Mutating a minibinder against a Chitinophagaceae beta-helix protein

The target was a right-handed parallel beta-helix repeat-containing protein from Chitinophagaceae, or possibly one domain of it.

Target sequence: MVWGYKPVFTVDSSILKISATSPQAVQNPGKIYVKGNLIFQNDLGSGIHVIDNTVPSAAANIGFIKILGNSEISIKGNTLYANSFTDLVVVDIADWQNVKELKRIKGAFNQGAQAGGYPVYNYIPVPERGVYYECAGYNLTHVLTGWVKDSVLNNNCFYP

Starting binder sequence: MSKDERLQRLLKIIKSNFDDFEVELSSDSIYVRESNDDDEIEFVITAKGDGLLLSFEQDGKEEYLYLAQ

Computed backbone of the complex, before any changes:
Amino acid sequence: MVWGYKPVFTVDSSILKISATSPQAVQNPGKIYVKGNLIFQNDLGSGIHVIDNTVPSAAANIGFIKILGNSEISIKGNTLYANSFTDLVVVDIADWQNVKELKRIKGAFNQGAQAGGYPVYNYIPVPERGVYYECAGYNLTHVLTGWVKDSVLNNNCFYP
Amino acid sequence: MSKDERLQRLLKIIKSNFDDFEVELSSDSIYVRESNDDDEIEFVITAKGDGLLLSFEQDGKEEYLYLAQ
């Protein structure tokens, strides 16, 4: 047994609810997508800023779409495709102030690997280099949300 | 897990939980379309490398998101 990290999984689905909120400060900026007079800017792990660019010199952060664990987005017309951790979410953004989750494909990006891997583009990084960790197995019904320090076996899950 | 196994797993998830999707499996891709007329949900999921590529065509260009493992 050595000091390391254990995965944290959540069963509380309320944190996964997709909704529009008041504007938030940008923390971890990511991909930008331009749609008409709006700019959608990913905030890694948290969601998407909505920026009104109708007058570019007066561009304003006007809202936020909460998508916990989001790191990738793409937009087709009024439909947002995104991840929320390992789930694929399909969101109607025609009225971005009243976004609607159309579909959620749980574990779509969870590919069942038992080797202790995790999605490269996932918001959930390995805690740090040079540590042991309990392998974050892929699970179709559970969402990996983070890591906690604990005693672990010094098995094959080591982050060099 | 092979590309085939990854796509079969995803196909099972979609078919088991969502009756309103029209789903077709080809060699390394799943075509997905909603059978309901109210919303246009249409995309392709491809097993590519160690991840999944979700893609669709918009304005003559392929748009995508890719999440690798």

All structures and binding effects below were computed, and none should be taken as a laboratory measurement.

The first mutant combined Met1→Ser and Leu65→Ile, and its predicted interaction lost strength against the starting design. Binder Met1 had only grazed the target, but Leu65, on the fifth strand, had lain against target Glu72, Ile73, Ser74, Tyr81 and Phe109. Isoleucine reached Ala82 instead of Phe109, so branching nearer the backbone may have fitted this patch less well.

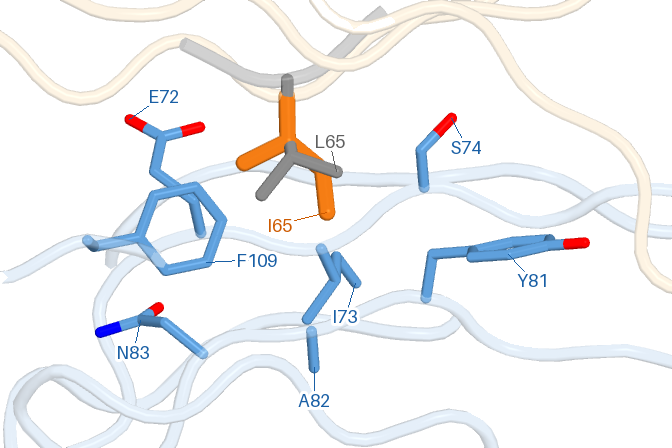
Leu65→Ile near target Glu72, Tyr81 and Phe109, with the old side chain gray, the new one orange and target residues blue. These views use one predicted model apiece and draw its polar contacts as dashes; only those that persist from model to model count as bonds in the text.

The predicted affinity conferred by Glu34→Ala and Asp39→Glu trailed far behind that of the starting design. The mutant could not be placed reliably on the target. Binder Glu34, on the second strand, had brushed target Lys103, while loop residue Asp39 had no lasting contact. Removing a negative charge near that lysine may have mattered.

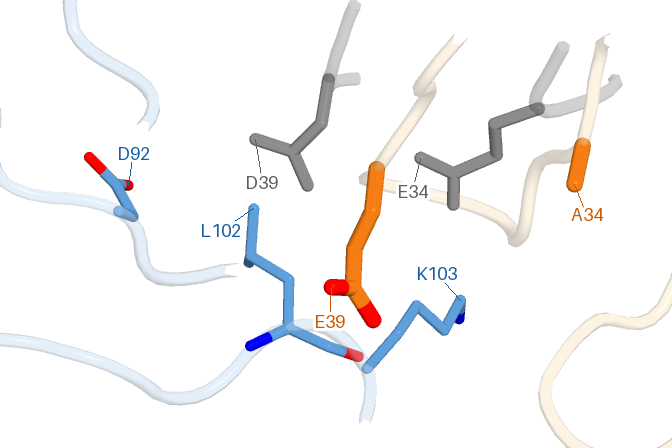
Glu34→Ala and Asp39→Glu, overlaid on the earlier pose, near target Leu102 and Lys103.

For the Met1→Ile and Tyr66→Ile mutant, the computed strength of binding shrank. Both binder positions were peripheral: the first lost its faint contact, and the second skimmed target Phe109 instead of Glu72. Elsewhere, contacts shifted and binder Arg6 lost its hydrogen bond to target Gln111, suggesting an indirect effect.

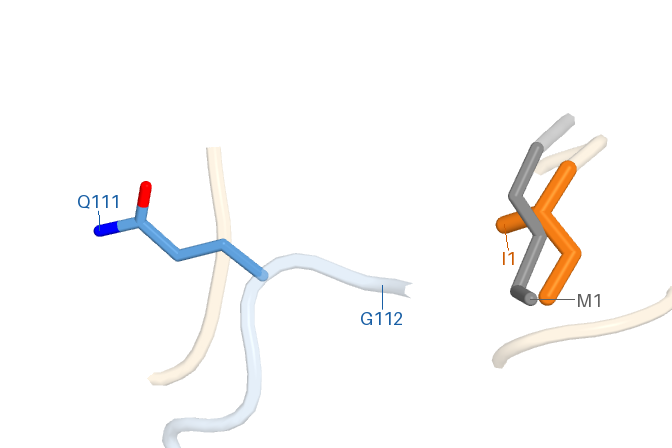
Met1→Ile near target Gln111 and Gly112.

With Glu42→Arg and Leu65→Thr, the modelled association deteriorated sharply, leaving no trustworthy binding arrangement. Binder Glu42, on the third strand, had made a backbone hydrogen bond to target Tyr81. Arginine reversed its charge, while threonine offered less nonpolar surface to the patch that binder Leu65 had covered. Either could have been responsible.

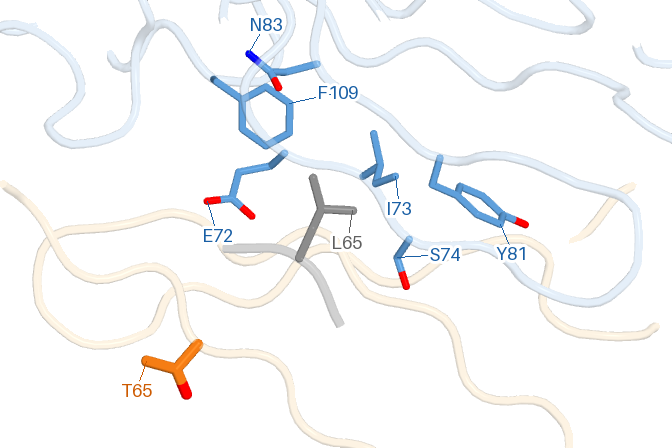
Leu65→Thr, overlaid on the earlier pose, near target Glu72, Tyr81 and Phe109.

The Glu42→Arg and Phe56→Tyr mutant was also built from the starting design. It was predicted to be a much weaker binder, with its placement uncertain. Binder Phe56, on the fourth strand, had rested on target Ser74, Ile75, Lys76 and Tyr81, where an added hydroxyl might have been hard to accommodate. However, this mutant shared Arg42 with the last, so tyrosine could not be singled out.

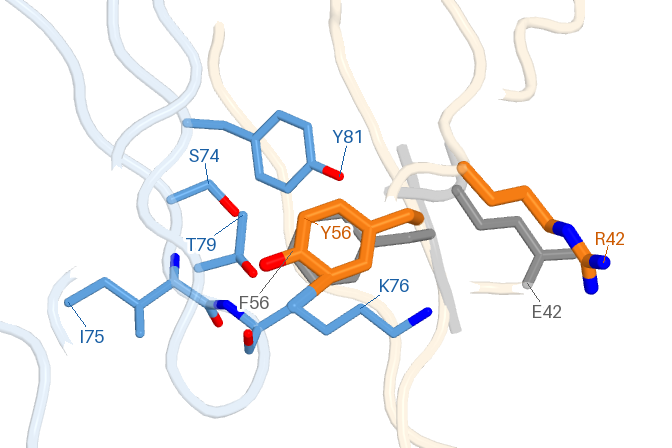
Glu42→Arg and Phe56→Tyr near target Ser74, Lys76 and Tyr81.

The predicted interaction made by the Phe43→Ile and Gln69→Ser mutant lost much of its strength, and no dependable complex emerged. Binder Phe43, on the third strand, had covered target Tyr81 and Leu88, and the terminal Gln69 had hydrogen-bonded to the backbone of target Phe109. The smaller replacements may have fallen short of these partners.

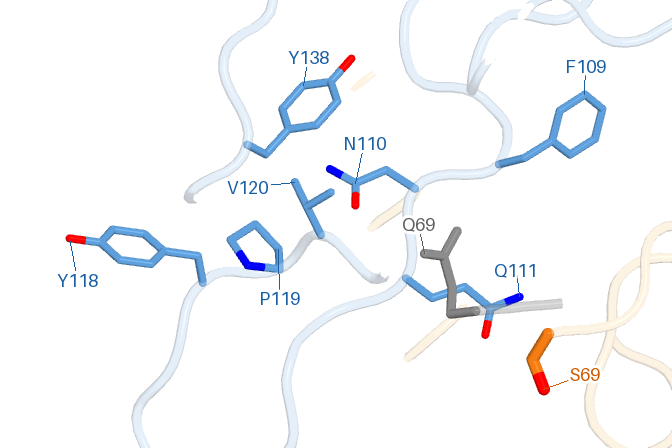
Gln69→Ser near target Phe109, Asn110 and Gln111.

The computed affinity conferred by Glu34→Gln and Ile45→Trp fell far below that of the starting design, again without a credible position on the target. Glutamine removed the charge near target Lys103, as alanine had earlier. Binder Ile45, on the third strand, had made no stable target contact, but bulky tryptophan might have crowded neighboring side chains.

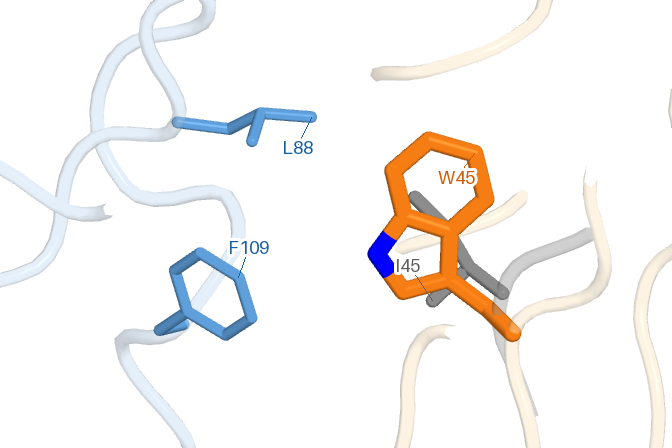
Ile45→Trp near target Leu88 and Phe109.

For the Arg9→Met and Phe56→Met mutant, predicted binding strength dropped steeply, and the binding geometry was unresolved. Arg9, in the binder's helix, had lightly met target Asn110, Gln111 and Gly112. Methionine removed its hydrogen-bond donors, while at binder position 56 a flexible chain replaced the flat ring beside target Tyr81. Both losses were plausible causes.

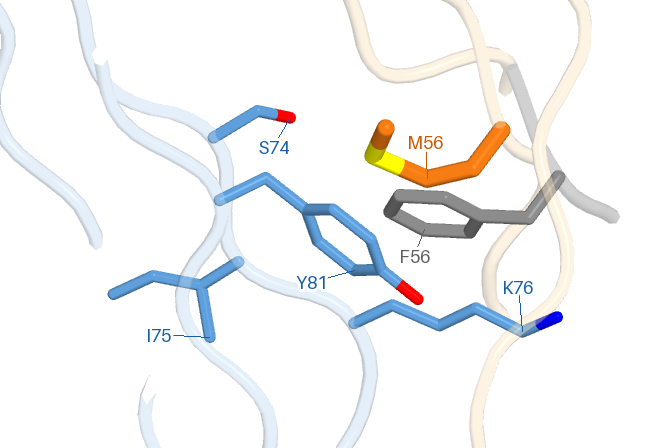
Phe56→Met near target Ser74, Ile75, Lys76 and Tyr81.

With Asn17→Gln and Phe18→Glu, the modelled association improved. In the binder's helix, Asn17 had lacked a persistent partner, whereas the longer glutamine lay against target Ile105 and Lys106 and hydrogen-bonded to the Lys106 backbone. In the adjoining loop, Glu18 traded phenylalanine's packing against target Lys103 and Ile105 for a salt bridge with Lys103. Added reach and complementary charge may both have helped. The two mutations were carried forward in the new best design so far.

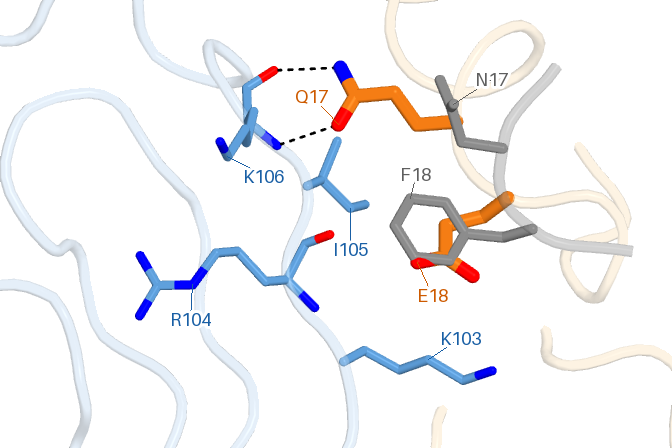
Asn17→Gln and Phe18→Glu near target Lys103, Ile105 and Lys106.

The Leu54→Phe and Ala68→Val mutant, built from that design, was predicted to be by far the weaker binder. Binder Leu54, on the fourth strand, had sat against target Tyr81 and Leu88; phenylalanine exchanged Tyr81 for Phe109. Val68 lost alanine's marginal contacts, and binder Arg6 and Asp50 lost their hydrogen bonds to target Gln111. The larger side chains may have shifted the binder's seating.

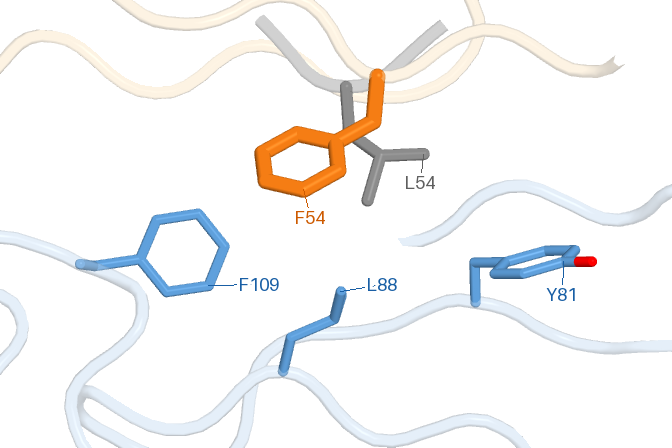
Leu54→Phe near target Tyr81, Leu88 and Phe109.

The computed interaction made by the Glu42→Asn and Tyr66→Met mutant lost strength against the best design so far. Before and after, binder position 42 only brushed target Lys76 and Tyr81, and position 66 only grazed target Glu72. These contacts did not explain the result, although binder Leu65 also slipped away from target Phe109.

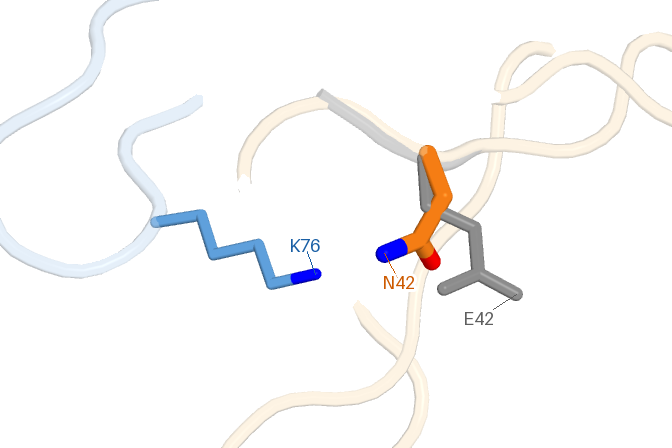
Glu42→Asn near target Lys76.

The predicted affinity conferred by Glu18→Pro and Tyr66→Asn trailed that of the best design so far. Proline removed binder Glu18's salt bridge with target Lys103 and made no lasting contact of its own, while Asn66 remained peripheral. The missing charge pair may have contributed, as may proline's restriction of the loop backbone.

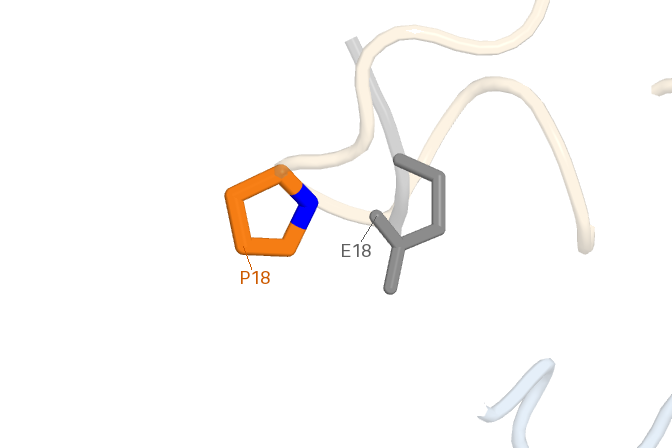
Glu18→Pro, with the old binder overlaid on the new pose and no target residue close enough to draw.

For the Ile13→Asp and Gln69→Ile mutant, the modelled strength of binding declined. Ile13, in the binder's helix, had come to rest on target Gly107, a contact that aspartate lost. Ile69 packed against target Phe109 and Gln111, which glutamine had not done in the best design so far. However, hydrogen bonds to target Asn110 and Gln111 disappeared elsewhere, perhaps outweighing that gain.

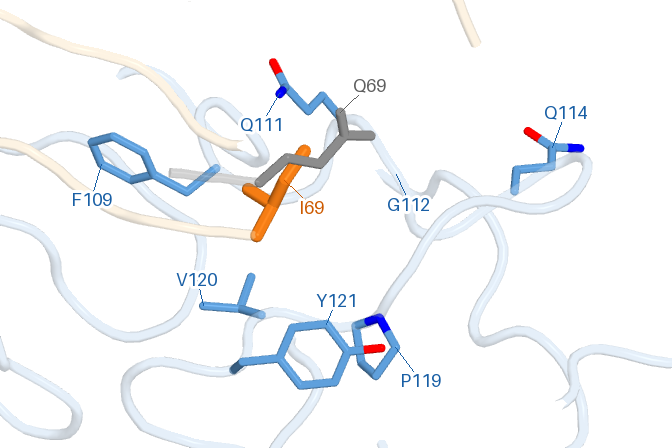
Gln69→Ile near target Phe109 and Gln111.

With Arg9→Lys and Leu54→Met, the predicted association deteriorated. Binder Lys9 retained the hydrogen bond that arginine now made to the backbone of target Asn110, but lost its packing against Gly112. Binder Met54 kept leucine's partners, target Tyr81 and Leu88. Even conservative replacements may have loosened the fit, and binder Ile41 also lost contact with target Leu102.

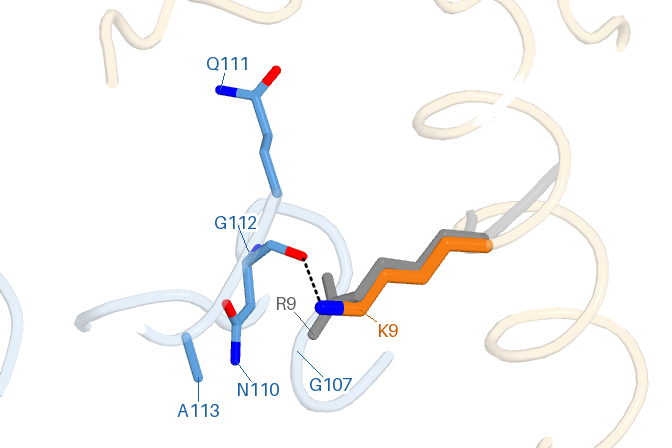
Arg9→Lys near target Asn110, Gln111 and Gly112.

The Ile13→Arg and Tyr66→His mutant was built from the same design and was computed to bind much more weakly. Binder Arg13 kept the contact with target Gly107 and added hydrogen bonds to the backbones of Gly107 and Asn110. Yet binder Arg9 lost its own bond to Asn110, so the arginines may have competed. His66 stayed marginal, but every mutant replacing binder Tyr66 had fared worse, hinting at a role beyond direct contact.

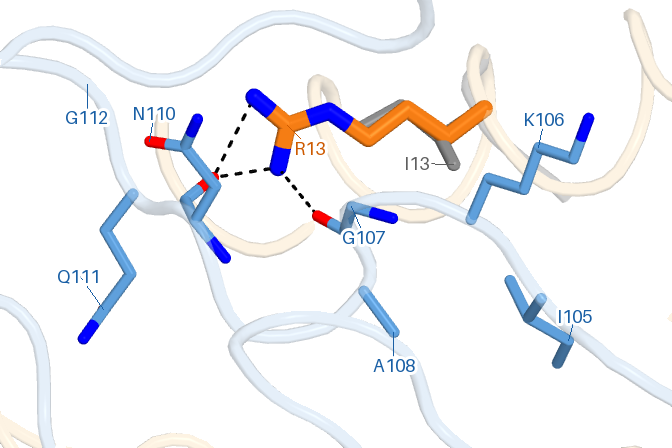
Ile13→Arg near target Gly107 and Asn110.

The predicted interaction made by the Leu65→Lys and Leu67→Val mutant was greatly weakened against the best design so far. On the binder's fifth strand, Lys65 gave up leucine's broad packing and merely skimmed target Glu72, despite their opposite charges. Val67 lost leucine's contacts with target Glu72, Asn83 and Phe109. A charged side chain and a shortened one probably left this surface poorly covered.

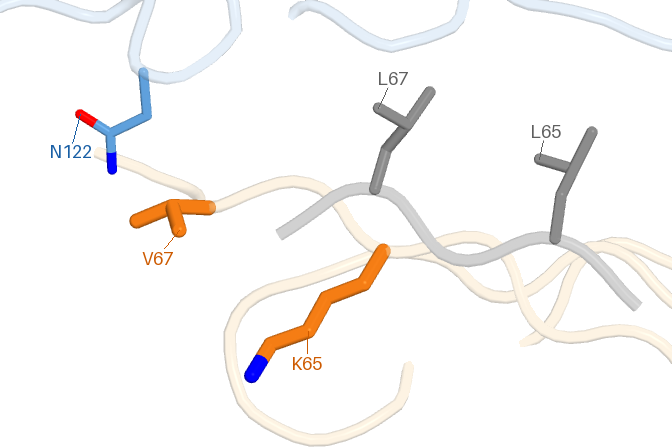
Leu65→Lys and Leu67→Val, with the old binder overlaid on the new pose, near target Asn122.

The predicted affinity conferred by Glu63→Lys and Leu67→Ile exceeded that of the best design so far. Binder Glu63, also on the fifth strand, had only grazed target Tyr33 and Ser74. Lysine hydrogen-bonded to the backbone of target Ile75, while binder Gln58 lost its bonds to the Ile75 and Gly77 backbones. Ile67 preserved leucine's contacts with target Glu72, Asn83 and Phe109. Lysine's ability to donate to a backbone carbonyl may have helped, though neither mutation was tested alone. Both were kept.

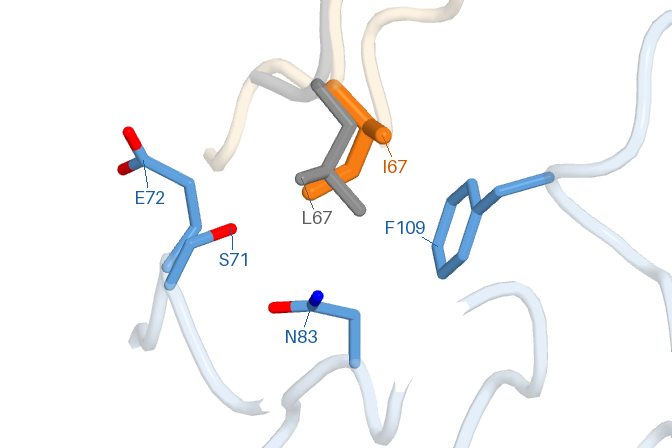
Leu67→Ile near target Glu72, Asn83 and Phe109.

That mutant was the best overall, carrying Asn17→Gln, Phe18→Glu, Glu63→Lys and Leu67→Ile. It had a confidently modelled interface and was predicted to bind far better than the starting design.

Final binder sequence: MSKDERLQRLLKIIKSQEDDFEVELSSDSIYVRESNDDDEIEFVITAKGDGLLLSFEQDGKEKYLYIAQ

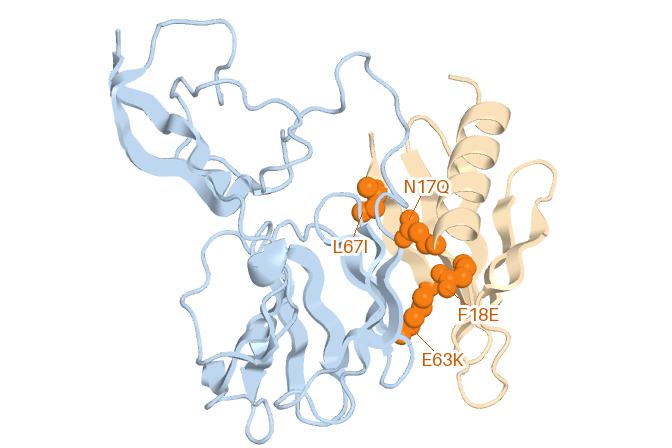
The final complex, with the target pale blue, the binder pale orange and the side chains that differ from the start as orange spheres.

Against this target, the predictions favored a closely fitted nonpolar face over target Tyr81, Leu88 and Phe109 and the strand from Glu72 to Lys76. The binder supplied it through aromatic Phe43 and Phe56, leucines at 52, 54 and 65, and leucine or isoleucine at 67. Its helix added nonpolar Leu10, Ile13 and Ile14 against target Ala108, Gly107 and Ile105, respectively.

Around that face, the predictions favored long hydrogen-bond donors: binder Arg6 for target Gln111, and Arg9, Gln17 and Lys63 for the backbones of target Asn110, Lys106 and Ile75, respectively. Acidic residues appeared to suit target Lys103. Binder Asp20 and Glu34 formed its salt bridges in the final model, where the earlier one from Glu18 was no longer evident.

The predictions argued against shrinking, enlarging or charging the nonpolar face, putting a charge at binder position 13, removing acids near target Lys103, or treating peripheral binder residues such as Glu42 and Tyr66 as free to change. Because every mutant carried two mutations, these preferences remained inferences from paired changes.